Researcher: The target is aminodeoxychorismate lyase from Candidatus Yanofskybacteria.

Target sequence: MGENFDEKIDAINQDELVIASMLEKEAKTENDMHLIAGIIEKRLELKMPLQIDATVAYGACLRRAVIARFMRDCDVTQINLVQEIQIDSAYNTYTRVGLPAGPISNPGLKAIQAALNPQPSDYLYYLSARDDGRIIYAKTAAEHLANRRKYLGF

Starting minibinder: MEKLELELMLKILKGIKKILDAIEDALIEAYAELEEKMLKEAKEKGDPEEMIKAMRFHDSLADAIDMVMNFPLSKVHKAMKKTEKELEKQ

The predicted pose of the binder on its target:
Amino acid sequence: MGENFDEKIDAINQDELVIASMLEKEAKTENDMHLIAGIIEKRLELKMPLQIDATVAYGACLRRAVIARFMRDCDVTQINLVQEIQIDSAYNTYTRVGLPAGPISNPGLKAIQAALNPQPSDYLYYLSARDDGRIIYAKTAAEHLANRRKYLGF
Amino acid sequence: MEKLELELMLKILKGIKKILDAIEDALIEAYAELEEKMLKEAKEKGDPEEMIKAMRFHDSLADAIDMVMNFPLSKVHKAMKKTEKELEKQ
């Protein structure tokens, strides 16, 4: 137990670090981080796009910094995700299967531990509710579409 | 732009939104029936690869449905907010 736990932490690989960086942006609670890590692992195994907004926003900010050739803060809350999701990039997890090209944040210990210990579940989908930010999970695509309508709808 | 014109524009935008909402509700309902049937059929075959294929198909189709509906709904929402803001200036 302790020997295996220490070995996993000491041997964190690039992919696990990238996953932890996404968990840091996607969840506030440790329990949600473990559940979302489980969903990420399942989608990677099934070769399904991760569809994580935070990676798209990060990629858009990177593109702006390169084009502008200036060091400016990029406020991710100002990114138009509806438009940016349609622009293919190495960080767009809607248009590409697999992990983004690199970390999108500096993950904390809880996110790292969750990436190393994903919690299995029947869930394949999640979203953050617009009103209070709580995570709403779904097992099927139809349930997820209904949740998007209910919790994120215009 | 005059107040009456802004009010008529807002009425039109609200009508468009109502139609788009009804379309999205109908698509989600029909899609849920399709997904349930296909996943049940894949489960009855007992082949894990058939289940995985069905899951990928529905994930891709759901993403397409969301993409098609989110764009026009987002545009109408933004236009309504802008029109409401201009009405507040009157």

Every structure here, and every gain, loss or lack of change, is computed rather than measured.

What happens in the first trial, with binder mutations I28→W and R56→V?

Modeller: I28 rests against the target's L145, A146 and R149, while R56 hydrogen-bonds to the backbone of target L46. Predicted affinity is much lower, and no reliable binding pose emerges. Tryptophan may crowd the target helix, and valine's side chain cannot hydrogen-bond, but their effects cannot be separated.

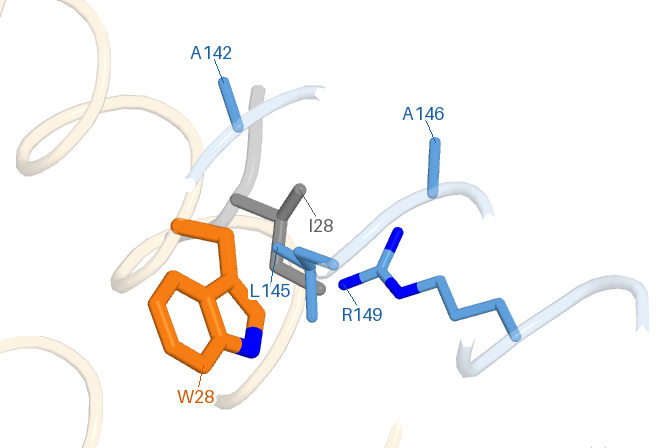
I28→W near target A142, L145, A146 and R149, with the old side chain gray, the new one orange and target residues blue. Here and below, any dashes link polar atoms that lie close in one sampled model; the text counts only contacts that most of the models share.

Researcher: What about A32→D, D66→S and K75→M on the starting design?

Modeller: A32 grazes target A142, D66 forms a salt bridge with target R148, and K75 has no lasting contact. This combination has much lower predicted affinity, and the binder cannot be placed with confidence. Leaving R148 without its acidic partner is one possible cause.

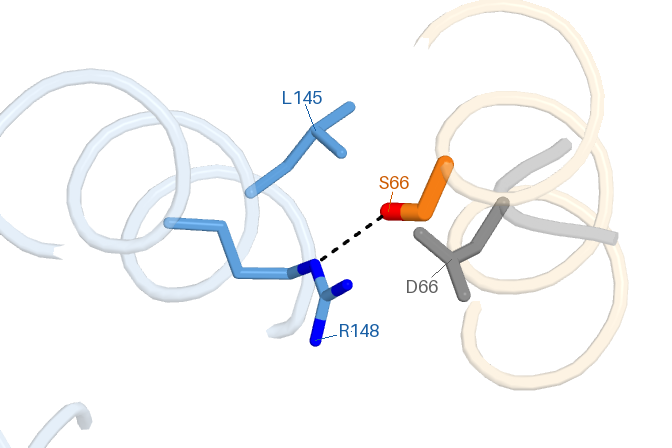
D66→S beside target L145 and R148.

Researcher: And D25→H, D59→T and D63→N?

Modeller: D25 pairs with target R149. D59 forms a salt bridge with target R43, touches M48 and hydrogen-bonds to Y125, while D63 skims target Q51 and Y94. Again predicted affinity is much lower, with no dependable pose. Removing three negative charges probably suits this arginine-bearing surface poorly.

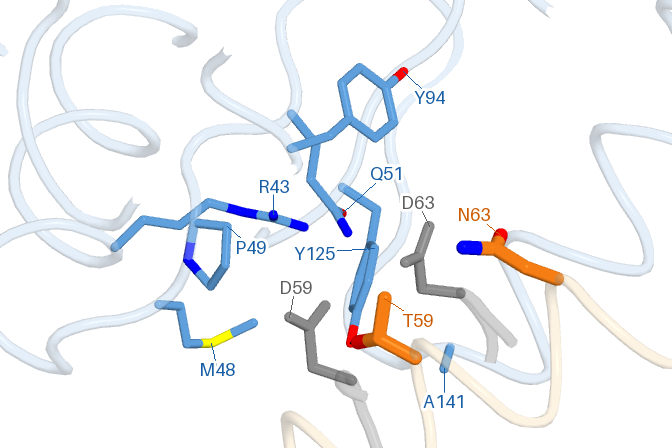
D59→T and D63→N near target R43, M48, Q51, Y94 and Y125.

Researcher: How does Y31→H fare?

Modeller: Y31, in the binder's first helix, lies against target A141, A142 and L145. Predicted affinity is higher, so this becomes the parent, the design that further mutations build on. Histidine keeps both alanine contacts and loses L145. Its smaller ring may fit more easily, though the contacts alone do not explain the gain.

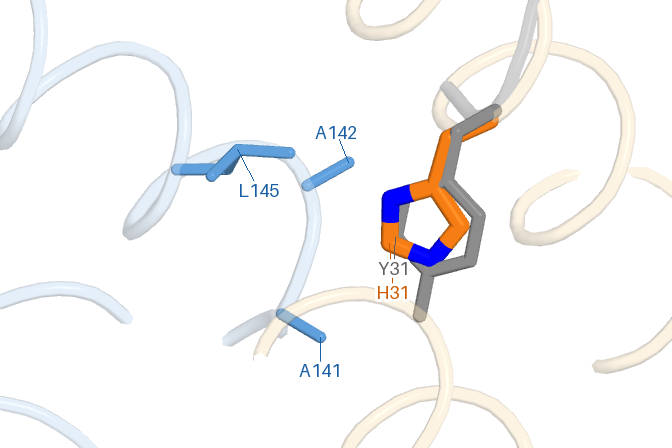
Y31→H beside target A141, A142 and L145.

Researcher: With H31 in place, what do R56→Q, D59→H and N70→D do?

Modeller: On the binder's second helix, R56 bonds to the target's L46 backbone, D59 engages its R43, M48 and Y125, and N70 brushes its V82 and F154. Predicted affinity comes out much lower. The binder shifts, putting H59 against target Y94 and D70 against target R149 and F154, while binder D21 and D25 lose their salt bridges to R149. Losing the anchors at 56 and 59 may permit the move.

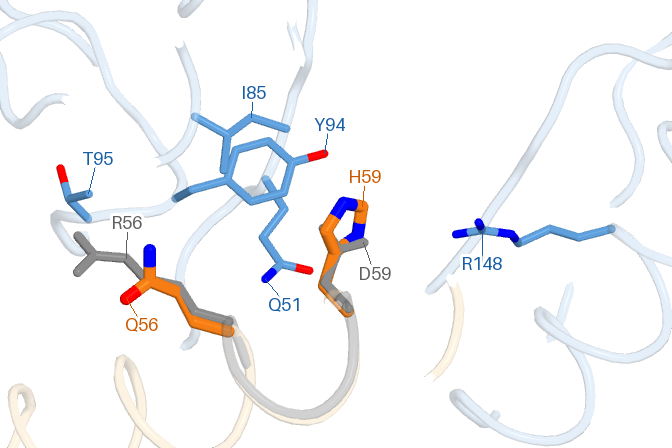
D59→H and R56→Q near target Q51, I85, Y94 and T95, with the old binder overlaid on the new pose.

Researcher: What follows from D25→N, L39→I and S74→L?

Modeller: D25 pairs with target R149, L39 just reaches target T140, and S74 sits against target F154. The result is much lower predicted affinity. L74 still meets F154, but N25 and I39 make no stable contact, and binder D59 loses its bridge to target R43. The missing charge at 25 may contribute, although this trial does not isolate it.

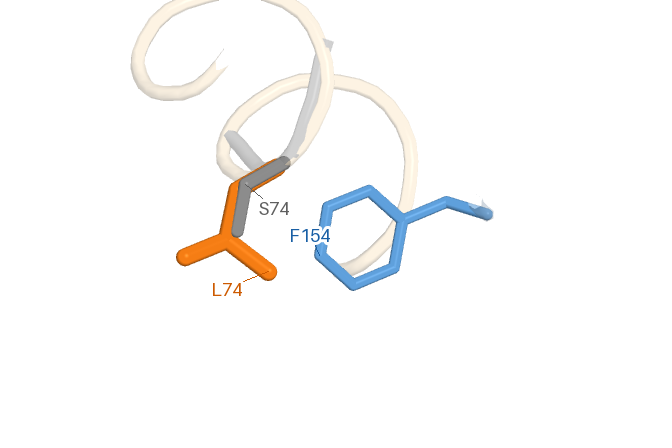
S74→L beside target F154, with the old binder overlaid on the new pose.

Researcher: What about L73→K alone?

Modeller: L73, in the second helix, leans on target F154. With lysine, predicted affinity is lower. K73 keeps that contact but brings a positive charge close to target R149, so repulsion is a plausible cost in this parent.

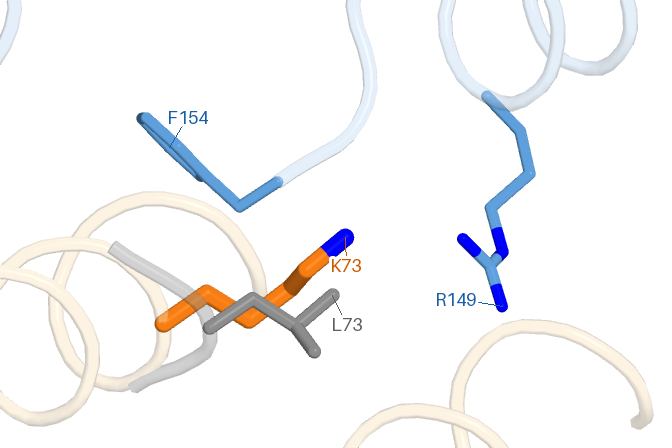
L73→K beside target R149 and F154.

Researcher: And D66→N with N70→D?

Modeller: D66 holds the salt bridge to target R148, and N70, a helical turn along, lightly touches target V82 and F154. Predicted affinity is higher, and both mutations join H31 in the parent. N66 hydrogen-bonds to R148, while D70 takes over the salt bridge and, along with binder F71, contacts V82. Giving R148 two polar partners probably helps, but neither mutation can take the credit alone.

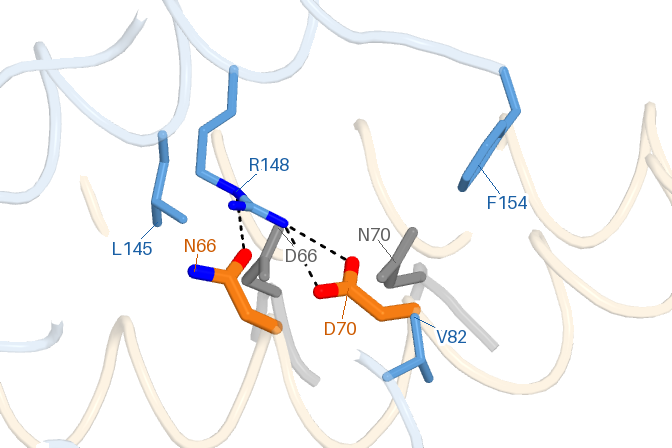
D66→N and N70→D near target V82, L145, R148 and F154.

Researcher: What does P48→E do to this parent?

Modeller: P48 sits at the start of the second helix, without a persistent target contact. Predicted affinity is about the same, so the parent stays. Glutamate finds no partner either, which likely explains the indifference.

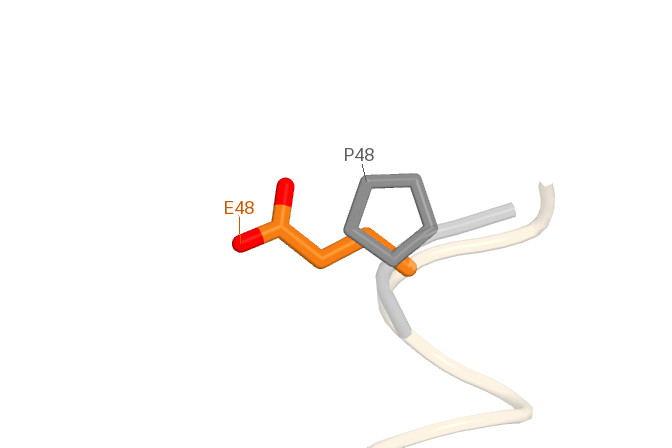
P48→E, with no target residue close enough to show.

Researcher: How about D59→S?

Modeller: D59 now bridges to target R43, lies against M48 and Y125, and hydrogen-bonds to Q51 and Y125. Serine gives lower predicted affinity. Of those interactions, only the packing against Y125 survives. This single mutation suggests that the pocket favors a carboxylate, which can pair with a charge and accept several hydrogen bonds at once.

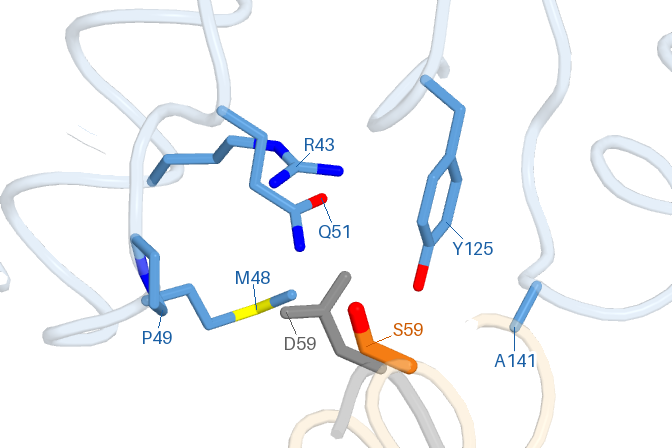
D59→S among target R43, M48, Q51 and Y125.

Researcher: What happens with A32→T, D59→I and D70→Q?

Modeller: A32 grazes target A142, D59 holds the polar network around target R43, and D70 meets target V82 and R148. Predicted affinity is much lower than the parent's. T32 remains peripheral, I59 touches target M48 and Y125 without polar bonds, and Q70 only skims target F154. Losing both salt bridges is the likely reason.

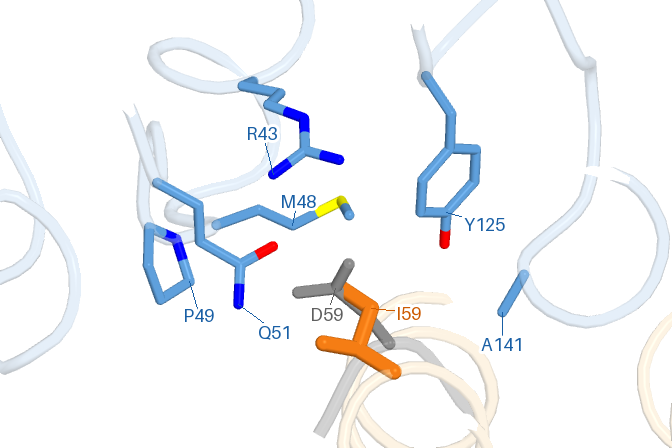
D59→I among target R43, M48, Q51 and Y125.

Researcher: And K17→Y, D21→E and I65→R?

Modeller: K17 touches target F154 and bonds to its backbone, D21 lies against target R149 in a salt bridge, and I65 brushes target L145. Together the mutations leave predicted affinity much lower. The new residues keep most of those contacts, but binder E24 loses its bridge to R149, and binder I28 and H31 lose packing against target R149 and A141, respectively. The larger side chains may unsettle the first helix, though the culprit is unclear.

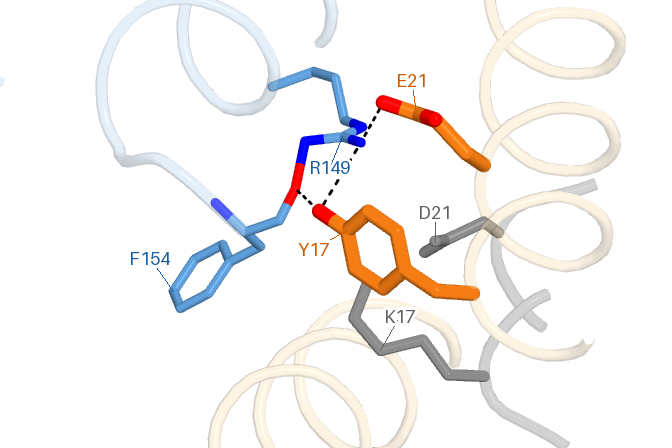
K17→Y and D21→E beside target R149 and F154.

Researcher: What comes of D21→W with S74→M?

Modeller: D21 pairs with target R149, and S74 now only grazes target V82 and F154. Predicted affinity is essentially unchanged, and neither mutation is kept. W21 lies against R149 and F154, and M74 against V82 and F154. The added packing may offset the lost salt bridge.

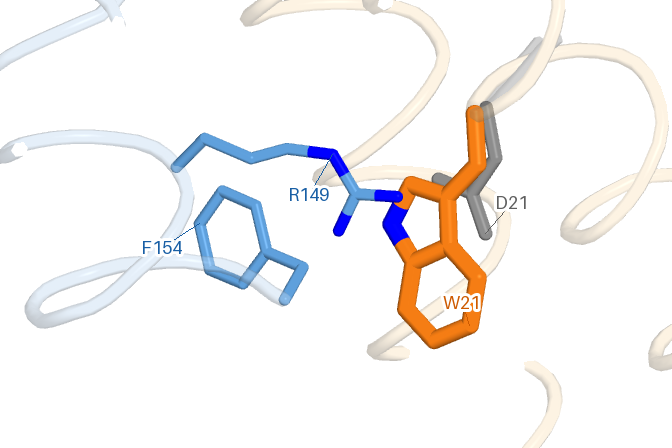
D21→W beside target R149 and F154.

Researcher: How do D47→S and P48→E fare together?

Modeller: Neither D47, in the binder's loop, nor neighboring P48 has a regular target contact. Predicted affinity stays about level, and the parent is retained. The replacements also make no lasting contact, so this corner seems to contribute little.

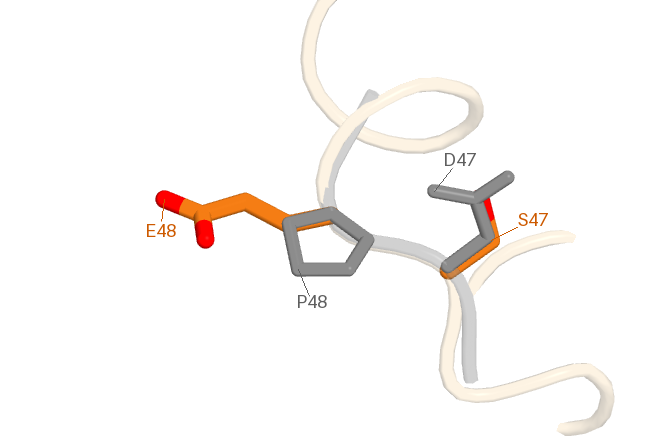
D47→S and P48→E, with no target residue close enough to show.

Researcher: What about M55→I, D63→A and L73→K?

Modeller: M55 lightly touches target L46, M48 and L124, D63 skims target Q51 and Y94, and L73 rests on target F154. Predicted affinity is higher, and all three are kept. I55 settles against M48, while A63 just reaches Q51. K73 contacts F154 and hydrogen-bonds to its backbone, roles that binder K17 gives up. Better packing at 55 may help, but no mutation is isolated. L73→K alone lowers predicted affinity in an earlier parent, so either its setting matters or the other mutations outweigh its cost.

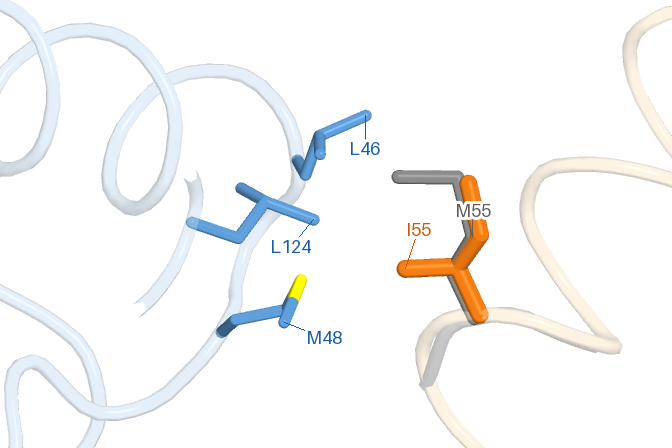
M55→I near target L46, M48 and L124.

Researcher: Which design is best overall?

Modeller: That one, with Y31→H, M55→I, D63→A, D66→N, N70→D and L73→K. Its predicted affinity is much higher than the starting design's, and its interface is modelled with confidence.

Final sequence: MEKLELELMLKILKGIKKILDAIEDALIEAHAELEEKMLKEAKEKGDPEEMIKAIRFHDSLAAAINMVMDFPKSKVHKAMKKTEKELEKQ

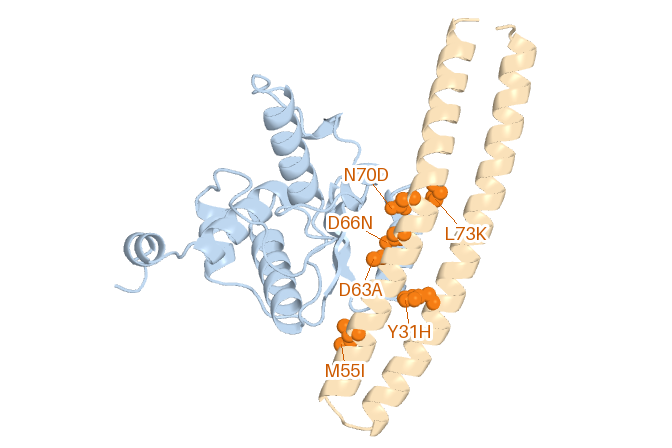
The final complex, with the target pale blue, the binder pale orange and side chains that differ from the start as orange spheres.

Researcher: What does this target want from a binder?

Modeller: The predictions favor acidic side chains facing its arginines. Binder D59, opposite target R43, Q51 and Y125, has the clearest support. Binder D21, E24 and D25 surround target R149, although tryptophan at 21 is tolerated alongside methionine at 74. Target R148 is well served by a hydrogen-bonding amide at binder position 66 combined with an acid at 70.

Around these charges, the favored design fits binder I28 and the compact ring of H31 against the target helix carrying L145, with binder E35 hydrogen-bonding to that helix's start. The binder's nonpolar I52, I55 and F71 cover target L46, M48 and V82, respectively, and its K73 and H77 meet target F154.

The predictions argue against replacing D59 or leaving target R148 without an acid, and against bringing a positive charge close to target R149. Extra bulk at binder position 28 and loss of the acid at 25 also look risky, though that evidence comes only from combined mutations.